The target is a DUF222 domain-containing protein from an Acidimicrobiales bacterium.

Target sequence: MVQVDDIEGAVRGPSDRELVELLQRMAAARAHLLQAEEAAEGAGDVIPARNDAIEEARADVLWAQAQLCTSKRTGRAERDVAAAVAKEKTVLRRFGYSSFKDYLRDRTSTPTADVHLQVARAEYQAAQTDWERAQADMLAARVPTAVVDLTGDAPRSIL

Starting binder sequence: MKKEEIYSLLDRYLPPSRAEFLKKLIEKFKNGKISKQELGRDFAYVAYEEDIDEDVIVKIASLF

Computed backbone of the complex, before any changes:
Amino acid sequence: MVQVDDIEGAVRGPSDRELVELLQRMAAARAHLLQAEEAAEGAGDVIPARNDAIEEARADVLWAQAQLCTSKRTGRAERDVAAAVAKEKTVLRRFGYSSFKDYLRDRTSTPTADVHLQVARAEYQAAQTDWERAQADMLAARVPTAVVDLTGDAPRSIL
Amino acid sequence: MKKEEIYSLLDRYLPPSRAEFLKKLIEKFKNGKISKQELGRDFAYVAYEEDIDEDVIVKIASLF
């Protein structure tokens, strides 16, 4: 005779403790996201178009340099690097910076909040996805007995 | 793409949290969820903020 534990073992849903931990993780990530949003506003947020233009120009320089490093046609690759460097210099001057390092120093006083915001958003999305997956697993596992458990467990009814 | 070599260099030159962030970003790029330009922006920002030698930065980028 197969024990009830075997049936419960075949039900792969998360435990109540795991559900509570996932909800706590999601709540903590939400709180960190709100803090990051508030910090980004309090830092006197920089113009996103400026940041995008400068960082895109730096990325173009980086990719041109990477291509030169691996290219057998070094003349063309060297001209591509020079063109990307010239474009970056023009973009930096447009926004009042002499170099990418100069921009990065200024951005670091503000962009730490922006990077924190990006990380907080990613962590909240991951926690939300994990919660949704656990909730789906719980529902799939509990179809035969779900009525009593669903009415008694507030975390599973939070959507 | 030389994934193992890239990840080894990231682990060597970056704090674990920064290395993990960039690894997840690279996975998004492989899955078509972000562009090469978006990868380059975030990689350059983190690498230069961590004051990694430019030769190393370019070497890692060349492995893509």

All structures and binding outcomes here are computed predictions, and none has been measured.

## Step 1: G40S and A61S

Does the G40S, A61S variant enhance binding? No, predicted binding falls sharply, and the starting design remains the reference. Gly40 in binder helix 3 grazes the target's Ala59, Leu62 and Trp63, while Ala61 in helix 4 rests against the latter two. The variant cannot be placed reliably. Hydroxyls may suit this greasy patch poorly, but neither change is tested alone.

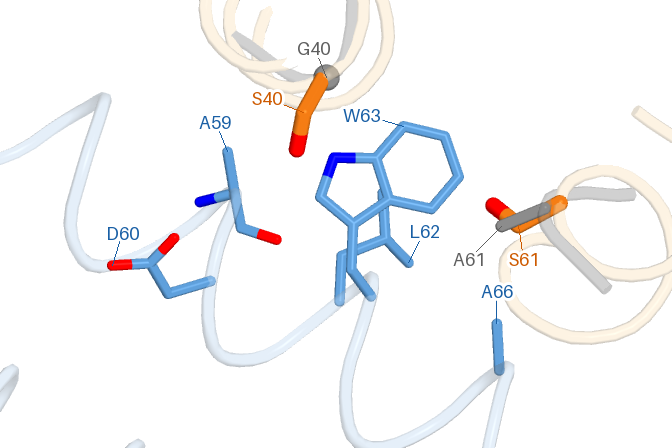
G40S and A61S laid onto the earlier pose near target Leu62 and Trp63, with old side chains gray, new ones orange and target residues blue. Each close-up shows one of several predicted models, with close polar atoms joined by dashes; only those that persist from model to model count as bonds in the text.

## Step 2: R41A and A61V

With R41A and A61V, does the binder hold on as well as before? No, its predicted hold is far weaker, with no dependable pose. Arg41 in binder helix 3 forms salt bridges to the target's Asp52 and Glu56, which alanine cannot make. That loss is a plausible cause, though the branched valine may also fit badly.

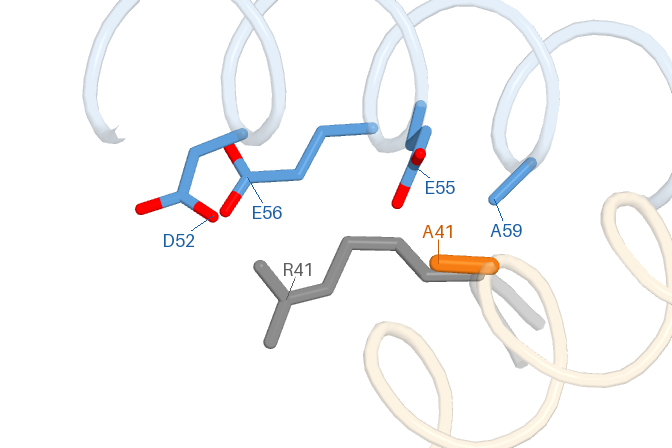
R41A beside target Asp52, Glu55 and Glu56.

## Step 3: A61S and S62Y

What consequence do A61S and S62Y have? Predicted binding becomes much weaker, and the pose is uncertain. Ser62 in binder helix 4 lies against the target's Ala66 and Cys69, where tyrosine may be too bulky. A61S recurs from step 1, making it suspect without proving it responsible.

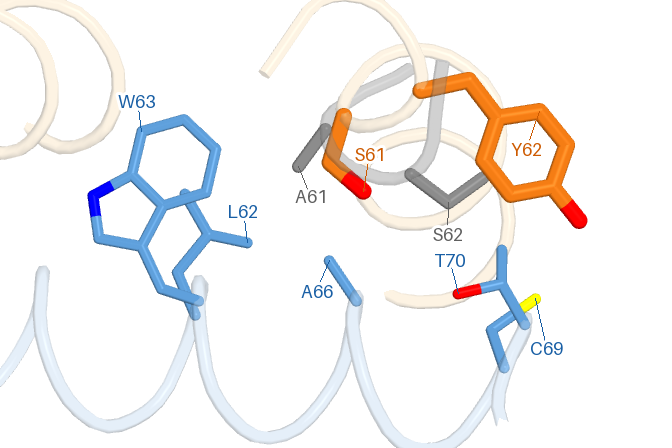
A61S and S62Y laid onto the earlier pose near target Leu62, Trp63, Ala66 and Cys69.

## Step 4: R18E and E49S

Does the R18E, E49S variant clear the bar set by the reference? Yes, it roughly matches it in predicted binding, but is not carried forward. In binder helix 2, position 18 gives up a faint contact with the target's Val115. In helix 3, Ser49 brushes the target's Leu104 much as glutamate does. Both positions seem peripheral.

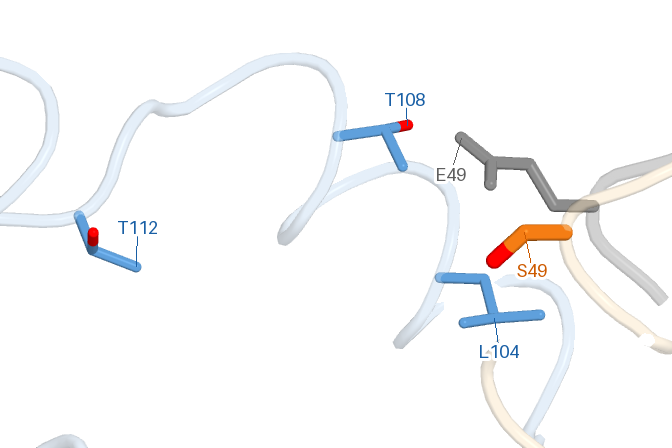
E49S near target Leu104 and Thr108.

## Step 5: E49G and E54N

Do E49G and E54N enhance binding? No, they greatly reduce predicted binding and leave no reliable pose. Glu54 in binder helix 4 pairs with the target's Arg58, a salt bridge that neutral asparagine cannot keep. Glycine may also loosen helix 3, so the blame cannot be assigned.

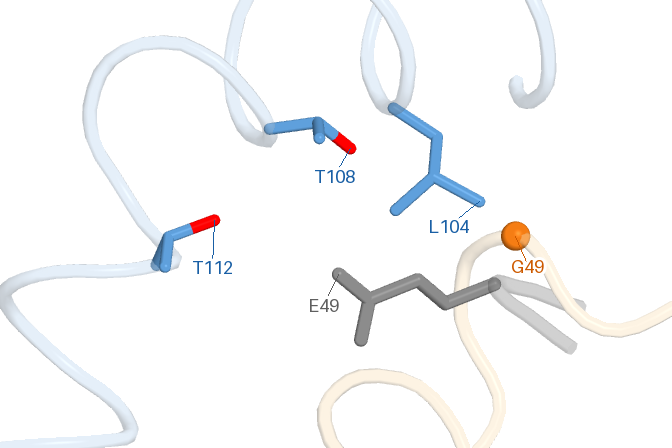
E49G laid onto the earlier pose near target Leu104 and Thr108.

## Step 6: A44M

Does the A44M variant hold on as well as before? Yes, and even better by prediction, so it becomes the reference. Ala44 in binder helix 3 scarcely reaches the target's Arg58 and Leu62, whereas methionine settles against both. Fuller packing may explain the gain, along with new contacts from binder Arg18 and Phe21 to target Glu123 and Val119, respectively.

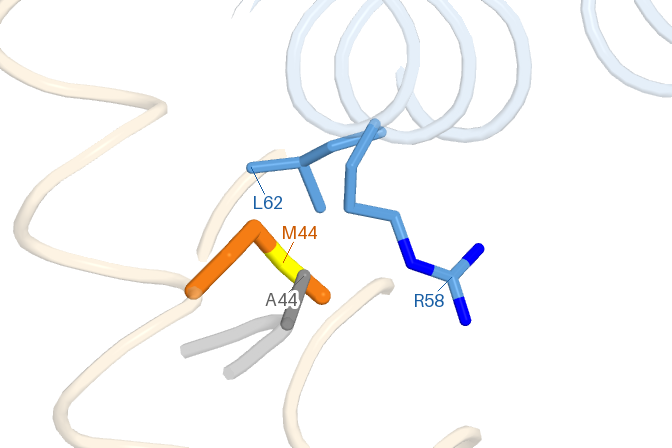
A44M beside target Arg58 and Leu62.

## Step 7: K33E

What does K33E do to binding? Predicted binding is essentially unchanged, and the reference stays. Neither lysine nor glutamate at this binder loop position keeps contact with the target, which probably explains why reversing the charge matters so little.

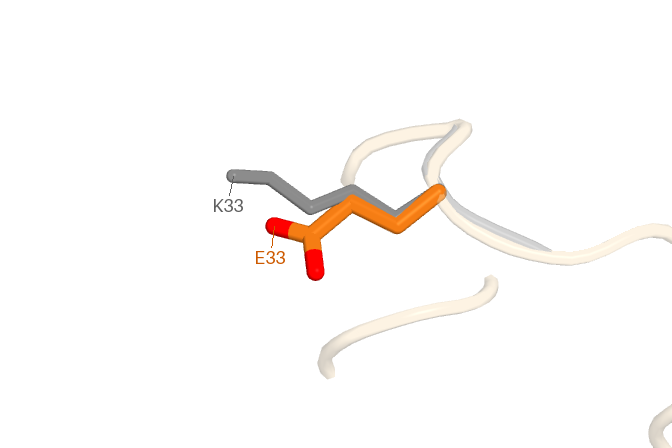
K33E, with the old binder laid onto the new pose and no target residue close enough to draw.

## Step 8: M44A and Y45V

Does the M44A, Y45V variant measure up to the reference? Yes, it is predicted to surpass it and takes its place. Restoring Ala44 gives up methionine's packing. In binder helix 3, Tyr45 contacts the target's Leu104 and Val115, while valine contacts Glu55 and Leu104. Only Y45V now differs from the start, so it earns the credit for the gain over that design. Perhaps a compact side chain seats the helix better.

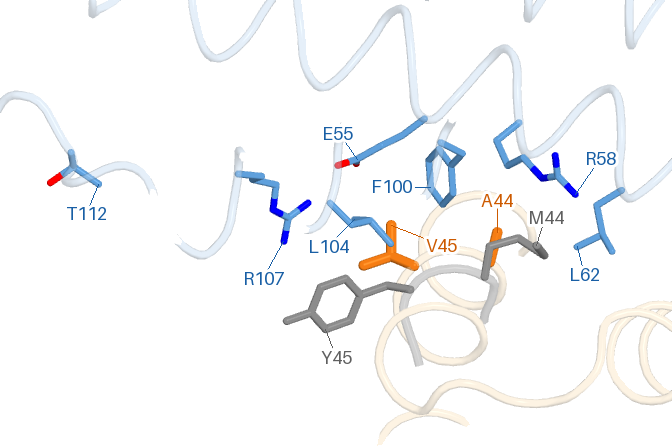
M44A and Y45V near target Glu55, Arg58, Leu62 and Leu104.

## Step 9: R41V

Does R41V enhance binding? No, it reduces predicted binding. Here the binder's Arg41 forms salt bridges to the target's Asp52 and Glu55. Valine touches Glu55 and Glu56 but cannot pair with their charges, suggesting that this acidic patch prefers a positive partner.

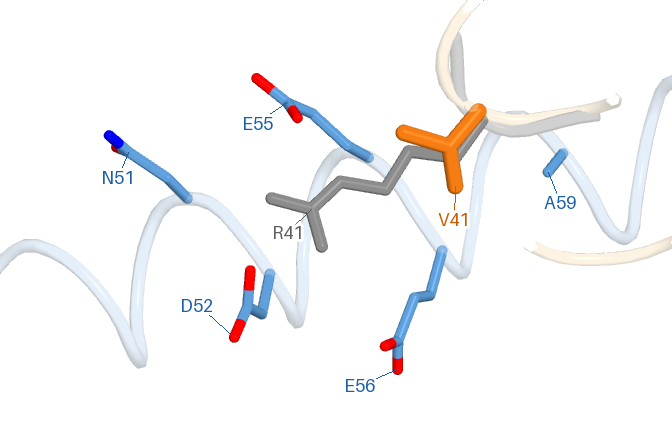
R41V beside target Asp52, Glu55 and Glu56.

## Step 10: Q37K and A61F

With Q37K and A61F, does the binder hold on as well as before? Yes, and the predicted hold improves, making this the reference. In binder helix 3, Gln37's hydrogen bonds to the target's Asp60 and Glu56 backbone give way to a lysine salt bridge with Glu56. Where binder Ala61 meets only target Leu62, phenylalanine also reaches Trp63. Either charge pairing or added hydrophobic contact could be responsible.

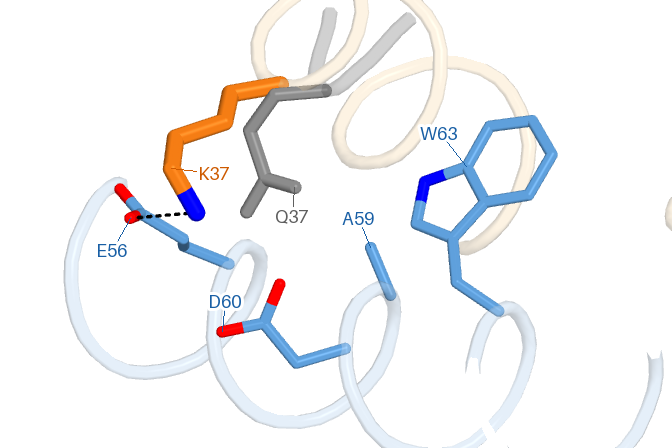
Q37K near target Glu56 and Asp60.

## Step 11: Y48D

What consequence does Y48D have? Predicted binding becomes far weaker. Tyr48 in binder helix 3 hydrogen-bonds to the target's Arg58 and leans on both Arg58 and Phe100. Aspartate touches target Phe100 and Leu104 and gains a salt bridge to Lys101, but lets go of Arg58. The new charge pair apparently cannot replace the ring and its hydroxyl.

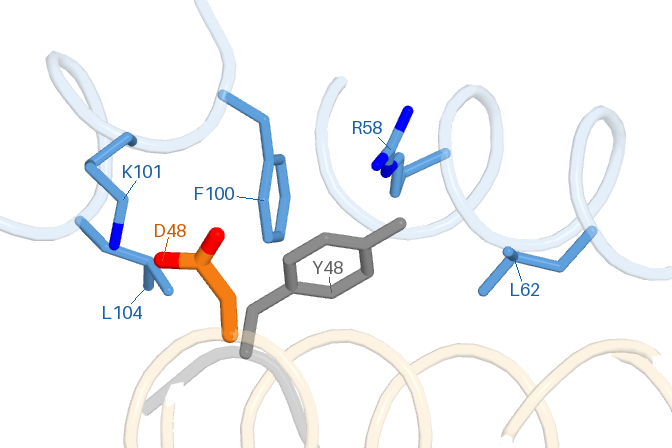
Y48D among target Arg58, Phe100, Lys101 and Leu104.

## Step 12: E27N and K37M

Is the E27N, K37M variant at least as good as the reference? Yes, it is about level in predicted binding, and the reference stays. Position 27 in binder helix 2 has no lasting target contact either way. Binder Met37 still lies along the target's Glu56 without lysine's salt bridge, so that charge seems dispensable.

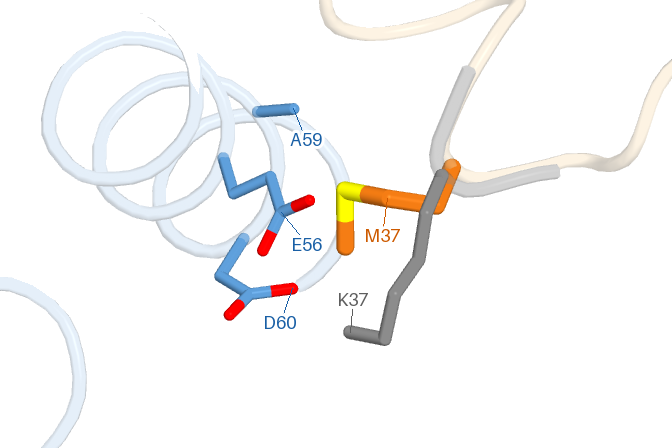
K37M beside target Glu56.

## Step 13: F61M and F64Y

Do F61M and F64Y enhance binding? No, predicted binding drops steeply. Like the phenylalanines they replace, binder Met61 meets the target's Leu62 and Trp63, and Tyr64, in the terminal loop, meets Trp63. Binder Arg41 loses its salt bridge to target Glu56, but the contacts at the changed positions do not explain so large a fall.

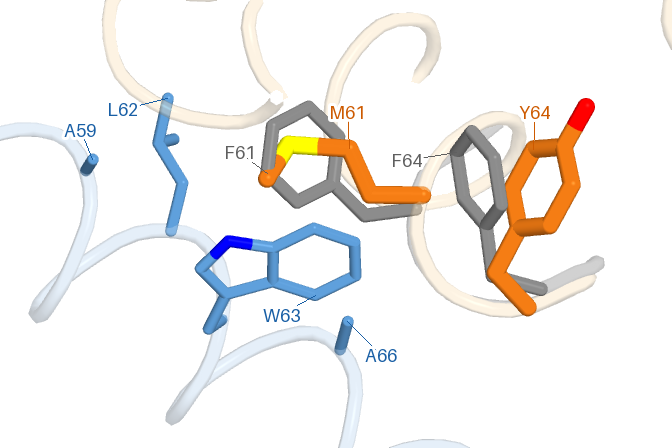
F61M and F64Y near target Leu62 and Trp63, with the old binder laid onto the new pose.

## Step 14: E54R and I57L

Does the E54R, I57L variant keep its hold on the target? No, it is predicted to hold on far less well. Binder position 54 trades its salt bridge with the target's Arg58 for a nearby like charge. Also in helix 4, Leu57 keeps isoleucine's contact with target Leu62. Repulsion is the likelier cause, though it is not isolated.

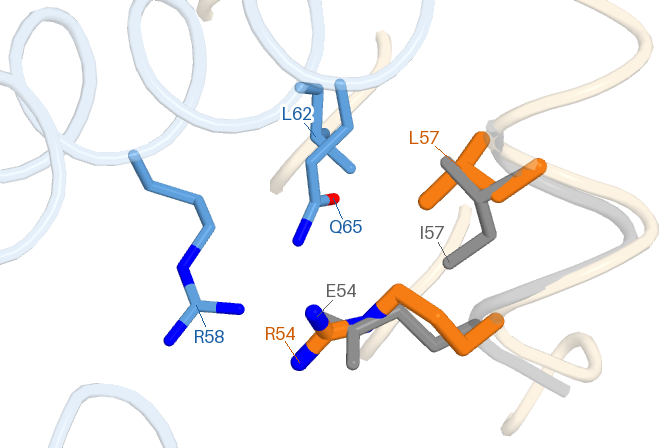
E54R and I57L beside target Arg58 and Leu62.

## Step 15: I57S

How does I57S affect binding? Predicted binding becomes weaker. Binder Ser57 still touches the target's Leu62, but is small and polar, so it probably buries less hydrophobic surface than isoleucine. Binder Leu39 also loses contact with target Trp63.

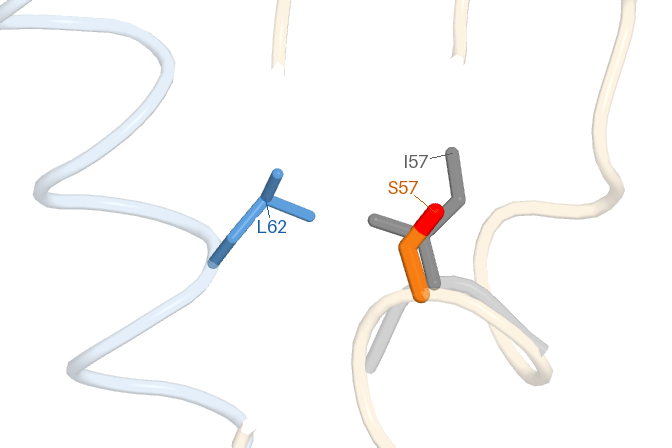
I57S beside target Leu62.

## Step 16: R41Y and E54S

Does the R41Y, E54S variant clear the bar? No, predicted binding falls far short, with no trustworthy pose. Neither replacement can keep the binder's salt bridges, from Arg41 to target Asp52 and Glu56 or from Glu54 to target Arg58. Either loss may contribute.

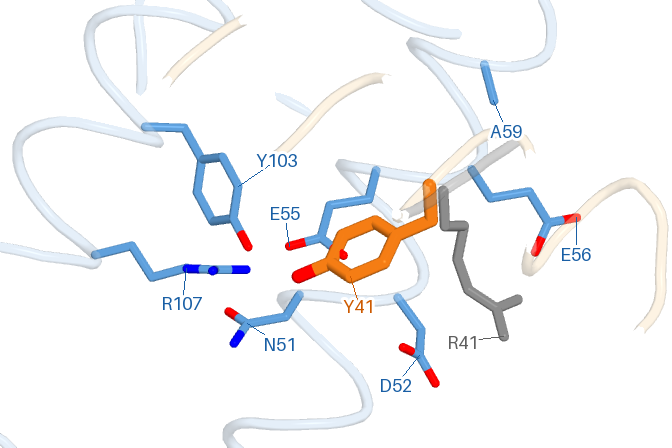
R41Y laid onto the earlier pose near target Asp52, Glu55 and Glu56.

## What the target favors

The best design comes from step 10 and carries Q37K, Y45V and A61F. It has a confidently modelled interface and is predicted to bind far better than the start.

Final binder sequence: MKKEEIYSLLDRYLPPSRAEFLKKLIEKFKNGKISKKELGRDFAVVAYEEDIDEDVIVKIFSLF

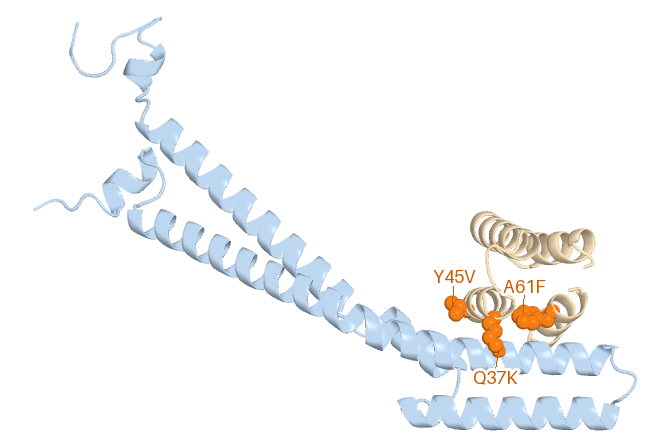
The final complex, with the target pale blue, the binder pale orange and side chains that differ from the start as orange spheres.

The predictions favor a binder whose helices 3 and 4 cover the target's Leu62 and Trp63 with hydrophobic side chains: Leu39, Ile57, Phe61 and the terminal Phe64. They favor binder Tyr48 against target Arg58 and Phe100, and compact Val45 against target Leu104. Complementary charges flank this core, with binder Arg41 facing target Asp52 and Glu56, and binder Glu54 facing target Arg58. Binder position 37 accepts lysine or methionine, and positions 18, 27 and 33 appear tolerant.

The clearest things to avoid are aspartate at binder position 48, serine at 57 and trading Arg41 for valine. Removing the negative charge at 54 or putting serine at 61 also accompanies large predicted losses, though only ever alongside another change.